Biochemist: What is the target, and where does the binder sit?

Structural biologist: It is the flagellar protein FliJ from Bacillota. A 67-residue minibinder lays its two helices against two FliJ helices and their connecting loop. All structures and outcomes here are computed, with no experiment behind them.

Biochemist: The target sequence is: MRKFRFPLEKVLTVRELRKLIAEEKLAAFLGEMYRIQKDLDDAMETAAGNREYLRRHLSGHLDLTKVQDALVFRAAIDRDITQVQDALARKTAEVRQAQQEVVARNQEMKALQRLKEKQLAGYRAMYWWEHSKQMDELGTMRFIRDEIRR

The starting binder is: SDDDDEDNPKNPAGSRRLHRRAVRYANSFGAGLRRLAALRAAGRTREAARLERELQRMAIAAVMDIL

Predicted starting complex, target first:
């Protein structure tokens, strides 16, 4: 009985590699998205600190120059938050696209895996059929011999 | 949407509105401070005093609006 051979094995190997590459790309984008989320969280903490600073200046000595500096700083913080939010939105879209690619590469790979499994099952069924036939032939020969001696 | 979270800094529309508002306050207050310096340099002390009081009111209003 010949050894099992899957004719599309090289294609399956390529699809497995494509899935791995897609998974690595997704992991990289997720890492970048996490970092951008942290930058956003940090900017929001800075904005909260600026709000508390401004509030305290209403209850203390009013220095118009310090108020101006705080207002300019606040405008810069709010601009930074907007920019980070835009970057987060773009990265989130990239993550969604990478997720879709992983799904597609996985479906392509699984289709060939299922075909290989079907062919292997057919090969194994033929192997056992041939094995069973050989044992039946050996058993029949012994039975005929024993009947003759009698 | 934009109309649900007008000043919410976690909403991009809210952040842009907050930024525009902060810029308006910073520009107006900065212009006021430059004019105050000019009035003082020209010896126009009564006008400087009036402007200084208006800038103090603007500072309080800006802080209350931004907070």
């Amino acid at each position: 009985m010949r050894k099992f051979r899957f004719p599309l094995e090289k294609v399956l190997t390529v699809r497995e590699l494509r899935k791995l590459i897609a998974e690595e790309k997704l992991a990289a984008f997720l890492g970048e998205m996490y970092r951008i989320q942290k930058d956003l969280d940090d900017a929001m903490e800075t904005a909260a600190g600026n709000r508390e600073y401004l509030r305290r200046h209403l209850s203390g000595h009013l220095d118009l120059t310090k108020v101006q500096d705080a207002l300019v700083f606040r405008a810069a913080i709010d601009r930074d938050i907007t920019q980070v939010q835009d970057a987060l939105a773009r990265k989130t879209a990239e993550v969604r696209q990478a997720q879709q690619e992983v799904v597609a590469r996985n479906q392509e790979m699984k289709a060939l895996q299922r075909l290989k499994e079907k062919q292997l099952a057919g090969y194994r069924a033929m192997y056992w059929w041939e094995h069973s036939k050989q044992m039946d032939e050996l058993g029949t020969m012994r039975f005929i011999r024993d009947e003759i001696r009698r | 949407s934009d109309d649900d979270d007008e000043d919410n800094p976690k909403n991009p529309a809210g952040s842009r509105r907050l930024h525009r508002r902060a810029v308006r306050y910073a520009n107006s207050f900065g212009a006021g401070l430059r004019r105050l310096a000019a009035l003082r340099a020209a010896g126009r002390t009564r006008e400087a005093a009036r402007l200084e009081r208006e800038l103090q009111r603007m500072a309080i209003a800006a802080v209350m609006d931004i907070l």

What do binder mutations A59L and I66R do?

Structural biologist: The design is inferior by the score. In the binder's second helix, Ala59 grazes target Val67 and Ile66 rests against target Arg74. The mutant cannot be placed reliably; crowding by leucine or repulsion between arginines could be responsible.

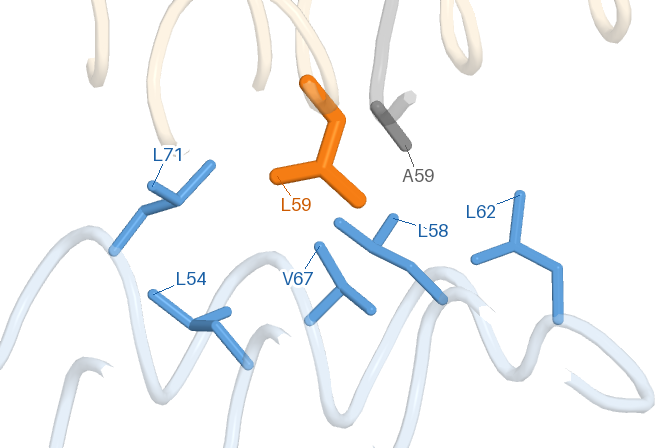
A59L near target Leu54, Leu58 and Val67, with the old side chain gray, the new one orange and target residues blue. In every panel, a dashed line is a polar contact in that particular model; the text follows the consensus of the predictions, so the two can differ.

Biochemist: And L33V, in the first helix?

Structural biologist: It scores about the same. Leu33 contacts target Leu64 and Gln68, whereas the shorter valine only brushes Leu64, apparently at little cost.

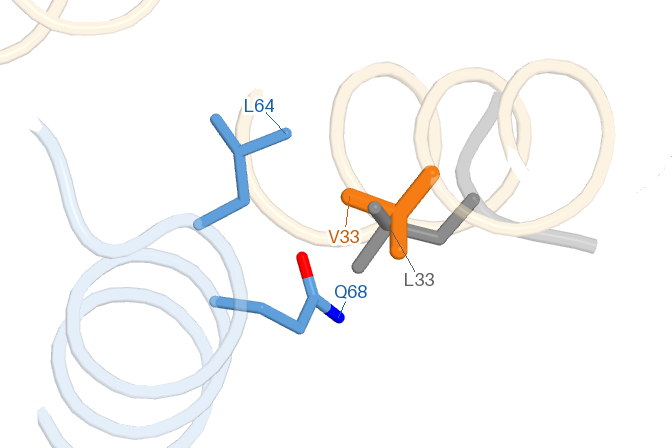
L33V beside target Leu64 and Gln68.

Biochemist: What about A26F with L33N?

Structural biologist: Predicted binding is weaker, with no dependable pose. Ala26 normally nestles against target Leu71 and Val72, its backbone hydrogen-bonded to Gln68. A ring may not fit there, and polar asparagine may suit target Leu64 poorly.

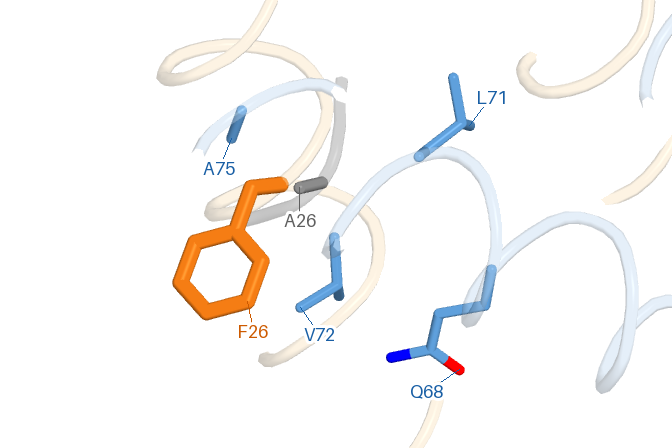
A26F among target Gln68, Leu71, Val72 and Ala75.

Biochemist: Suppose A26F comes with L67Q instead?

Structural biologist: That is also inferior by the score, and its placement is uncertain. Glutamine replaces the terminal leucine lying along target Arg51 and Arg55. Suspicion falls on the shared Phe26, though it never appears alone.

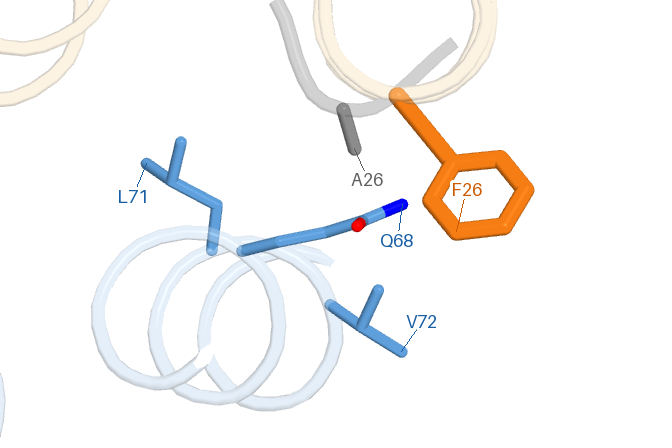
A26F beside target Gln68, Leu71 and Val72.

Biochemist: How do L18A and G30Q fare?

Structural biologist: The score hardly moves. Leu18 skims target Arg74 and Asp78, and alanine still skims Asp78. Gln30 trades glycine's backbone hydrogen bond to target Gln68 for a light touch, so that bond seems dispensable.

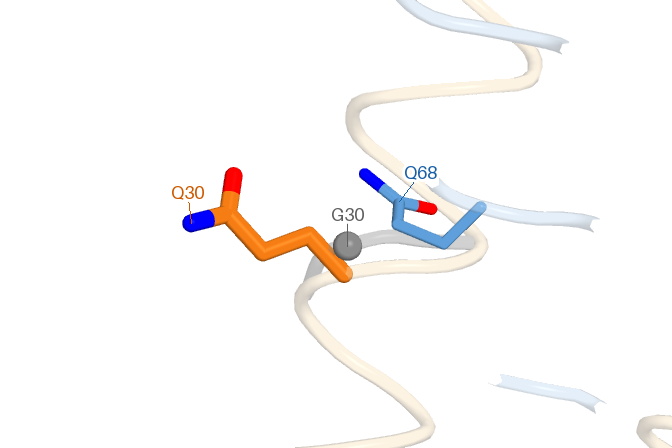
G30Q next to target Gln68.

Biochemist: What does F29R do?

Structural biologist: This design is predicted to bind more weakly. Phe29 covers target Leu64, Val67, Gln68 and Leu71, while the mutant finds no convincing pose. Burying a charge on that largely hydrophobic patch is probably costly.

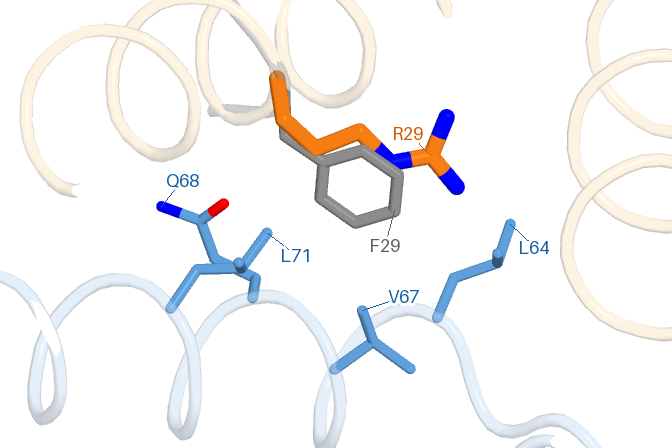
F29R laid onto the earlier design's pose, with target Leu64, Val67, Gln68 and Leu71.

Biochemist: And H19R?

Structural biologist: It is inferior by the score. His19 hydrogen-bonds to the backbone of target Ala75 and leans on Asp78 and Arg79. Arginine leaves the pose unresolved, perhaps because its charge is unwelcome beside target Arg79.

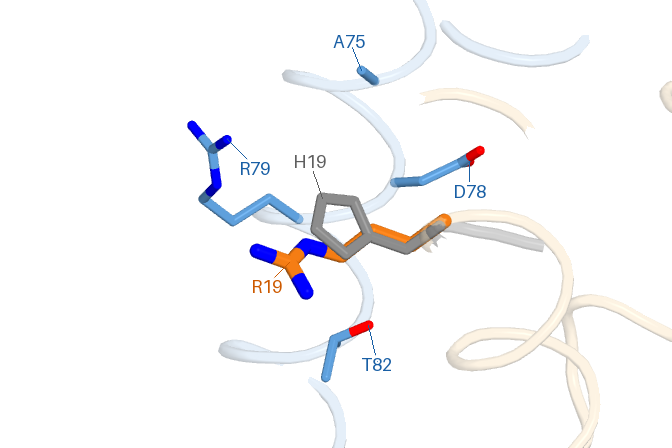
H19R among target Ala75, Asp78, Arg79 and Thr82.

Biochemist: What about P12A plus F29Y?

Structural biologist: Predicted binding is essentially unchanged. Tyrosine keeps phenylalanine's partners, suggesting room for a hydroxyl. Ala12 makes a backbone hydrogen bond to target Gln85, which proline only grazes, and binder Glu52 now meets target Leu64.

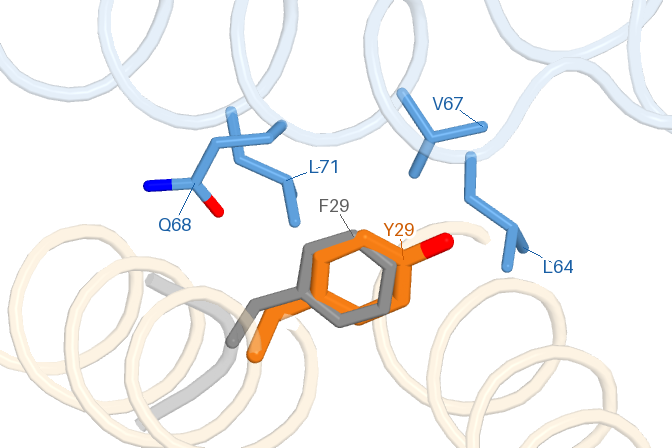
F29Y against target Leu64, Val67, Gln68 and Leu71.

Biochemist: How about L33Q alone?

Structural biologist: Weaker binding is predicted. Leucine's contacts with target Leu64 and Gln68 give way to an unreliable pose. Since valine is tolerated, hydrophobic character seems to matter more than length here. The start remains the running best.

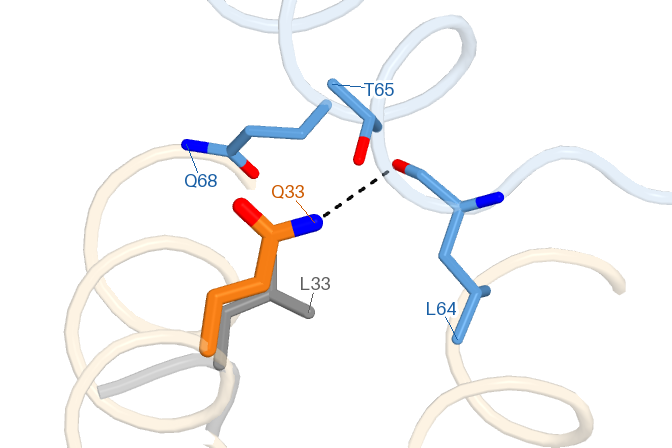
L33Q near target Leu64, Thr65 and Gln68.

Biochemist: What happens with A22V and F29L?

Structural biologist: The design is far superior by the score and becomes the running best. Val22 keeps alanine's partners, target Arg74 and Ala75, with more hydrophobic surface to offer. Leu29 retains target Val67 and Gln68 but gives up Leu64 and Leu71. Meanwhile, binder Gln56 gains contact with target Leu64 and a hydrogen bond to the Leu62 backbone. Redistributing bulk may seat the helices better, but neither mutation can be credited separately.

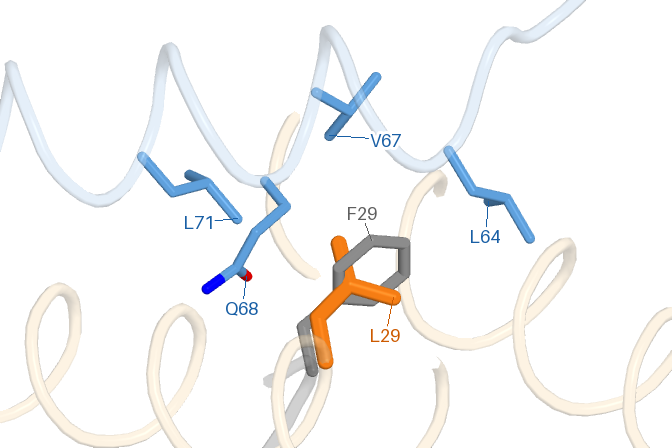
F29L beside target Leu64, Val67, Gln68 and Leu71.

Biochemist: From there, what do H19W and V22Y do?

Structural biologist: They weaken predicted binding. Trp19 still meets target Ala75, Asp78 and Arg79 but lacks histidine's hydrogen bond. Tyr22 adds target Asp78 to valine's contacts, and binder Tyr25 reaches target Leu71. Despite those additions, two large rings a helical turn apart may fit awkwardly.

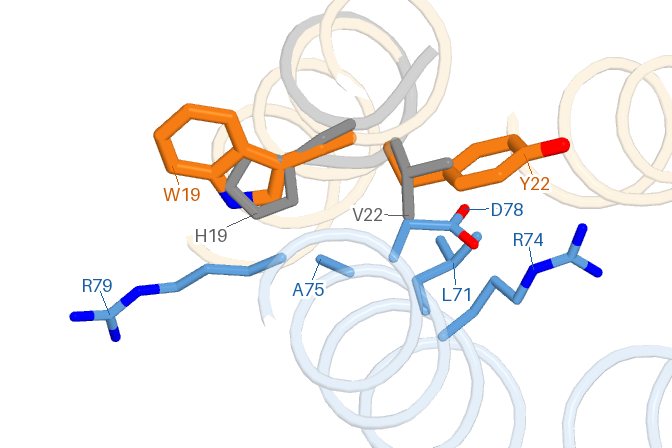
H19W and V22Y along target Arg74, Ala75, Asp78 and Arg79.

Biochemist: And L67W?

Structural biologist: By the score, it is inferior. Tryptophan touches target Arg51 and Arg55 as leucine does, but binder Gly30 and Gln56 lose their hydrogen bonds, and binder Met64 leaves target Leu58. The bulky end may shift the whole binder.

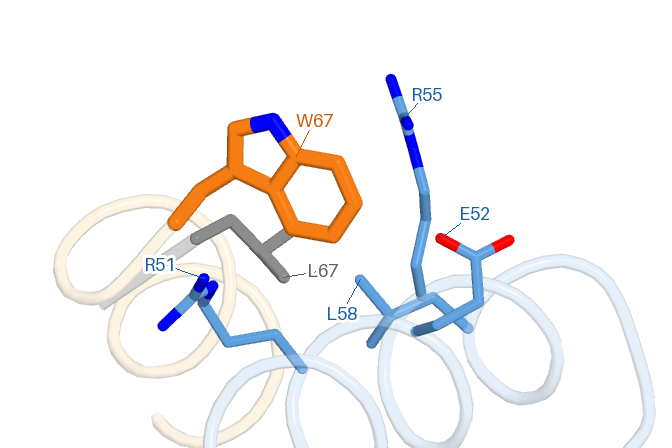
L67W near target Arg51, Arg55 and Leu58.

Biochemist: What of S15T with Q56M?

Structural biologist: It is level with the running best. Ser15 makes only glancing contacts, whereas threonine presses on target Ile81 and hydrogen-bonds to Gln85. Met56 stays against target Leu62 and Leu64 without glutamine's hydrogen bond. Gain and loss may cancel.

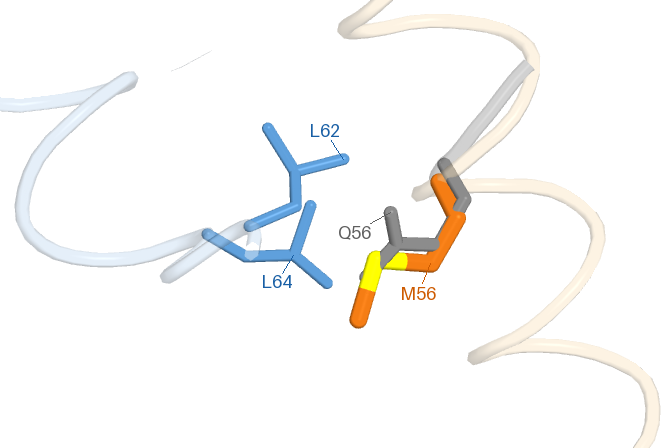
Q56M beside target Leu62 and Leu64.

Biochemist: How does L18E compare?

Structural biologist: Predicted binding stays about the same. Glutamate turns a faint contact with target Arg74 into a salt bridge. However, binder Pro9 loses its backbone hydrogen bond to target Gln85, and binder Arg16 slips off target Thr82, possibly offsetting it.

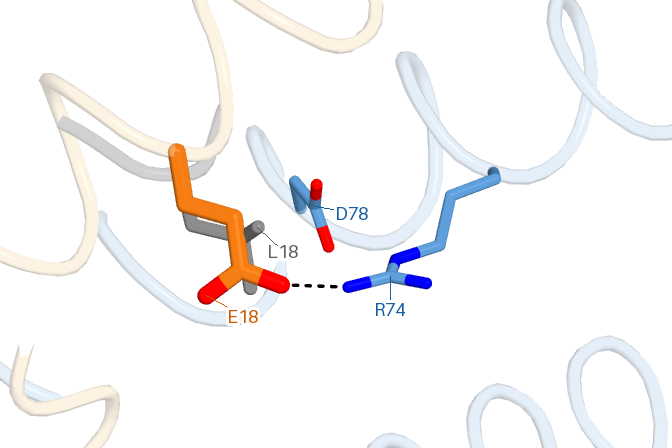
L18E near target Arg74 and Asp78.

Biochemist: And R16M with V23M?

Structural biologist: Again the score is similar. Met16 keeps target Thr82 but forfeits the salt bridge to Asp86. Met23 sits more firmly on target Ala75 than valine does, and binder Val22 reaches target Leu71. That packing may compensate for other losses: binder His19 leaves target Asp78, and the hydrogen bonds from binder Gly30 and Gln56 disappear. Only A22V and F29L carry forward so far.

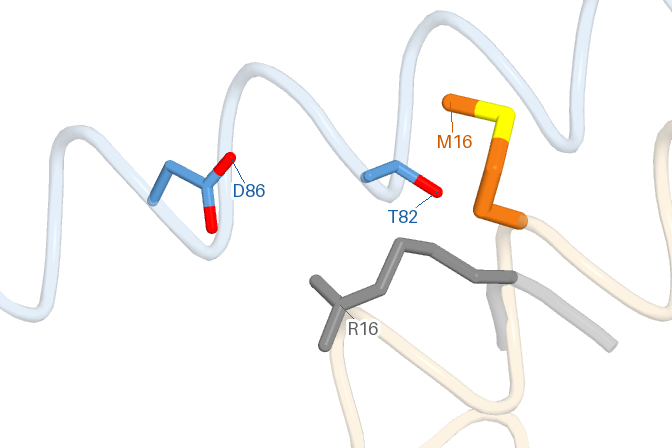
R16M beside target Thr82 and Asp86.

Biochemist: What does D7R do, in the binder's opening loop?

Structural biologist: The design is predicted to bind more tightly and becomes the running best. Asp7 has no steady partner, while Arg7 lies against target Arg51. Binder Pro9 also gains target Leu40, and binder Glu52 hydrogen-bonds to target His61. Arginines can stack despite their like charges, so added packing may outweigh repulsion.

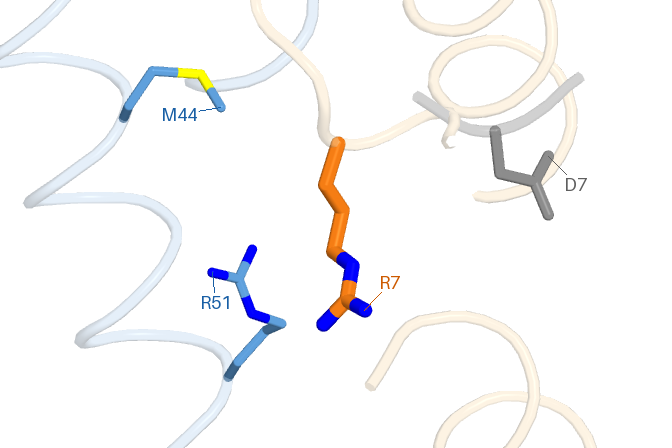
D7R near target Met44 and Arg51, with the old binder laid onto the new pose.

Biochemist: What about H19V and Q56Y?

Structural biologist: That pair is inferior by the score. Val19 keeps target Asp78 and Arg79 but loses Ala75. Tyr56 preserves glutamine's interactions with target Leu62 and Leu64 but loses His61. Binder Arg7, Pro9 and Pro12 shed contacts too, although binder Ile66 gains a backbone hydrogen bond to target Arg74. Valine may be too short, but either mutation could be responsible.

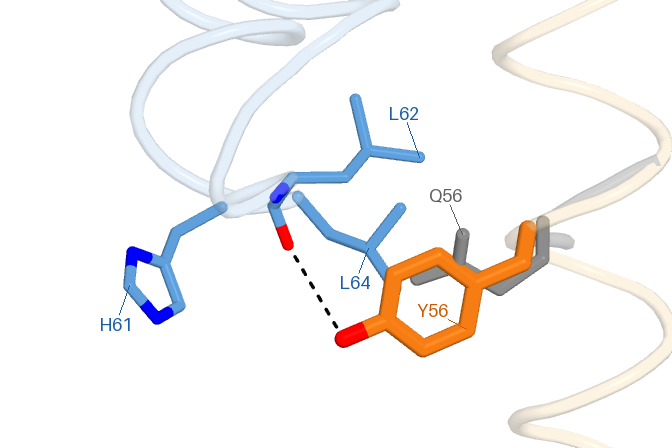
Q56Y beside target His61, Leu62 and Leu64.

Biochemist: And R7M with V63I?

Structural biologist: The score is comparable, so neither is kept. Met7 only brushes target Met44, Arg51 and Arg74, and binder Pro12 leaves target Gln85. Ile63 adds target Leu62 and Val67 to valine's partners, Leu54 and Leu58, perhaps balancing the looser loop.

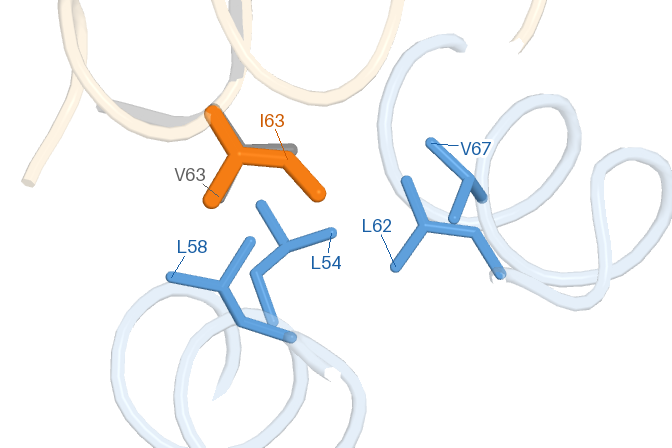
V63I among target Leu54, Leu58, Leu62 and Val67.

Biochemist: How do H19F and I66L fare?

Structural biologist: Tighter binding is predicted, and both carry forward. Phe19 covers target Ala75, Asp78 and Arg79 without histidine's hydrogen bond, and Leu66 meets target Leu54 as isoleucine does. Binder Leu18 gains target Asp78 and binder Leu67 gains target Leu54, while the hydrogen bonds to target His61 vanish. Better packing is plausible, but the contacts do not show which mutation matters.

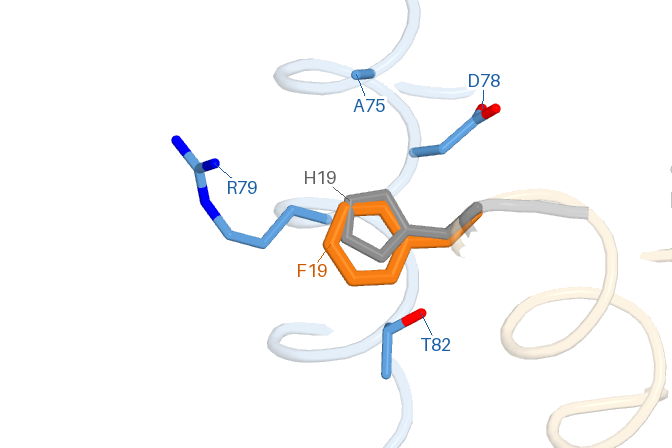
H19F against target Ala75, Asp78, Arg79 and Thr82.

Biochemist: Which design is best overall?

Structural biologist: The one carrying D7R, H19F, A22V, F29L and I66L. It is far superior to the start by the score, with a confidently predicted interface. Its sequence is: SDDDDERNPKNPAGSRRLFRRVVRYANSLGAGLRRLAALRAAGRTREAARLERELQRMAIAAVMDLL

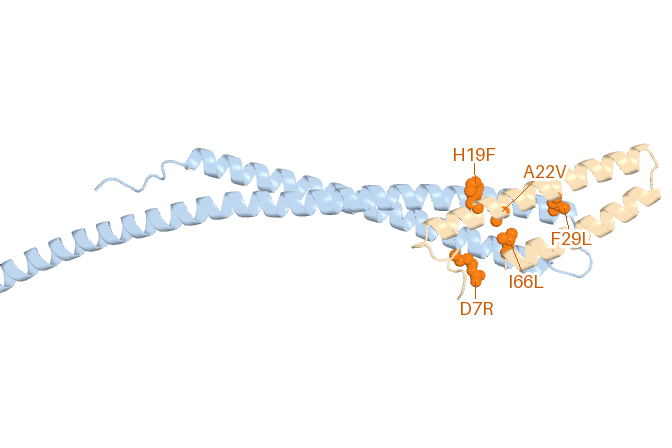
The final complex, with the target pale blue, the binder pale orange and side chains that differ from the start as orange spheres.

Biochemist: So what does FliJ want from a binder?

Structural biologist: The predictions favor a hydrophobic first-helix face with carefully matched sizes: Phe19, Val22, small Ala26, Leu29, and leucine or valine at 33, running along target Leu64 through Arg79. From the second helix onward, binder Gln56 hydrogen-bonds to the target's loop, while aliphatic residues at 60, 63, 66 and 67 cover target Leu54, Leu58 and Leu62. Binder position 7 favors arginine over aspartate, and 15, 16 and 18 appear tolerant.

The predictions disfavor arginine at binder position 19 or 29, glutamine at 33 and tryptophan at 67. Large rings at 22 or 26 also look risky, though that evidence comes only from paired mutations.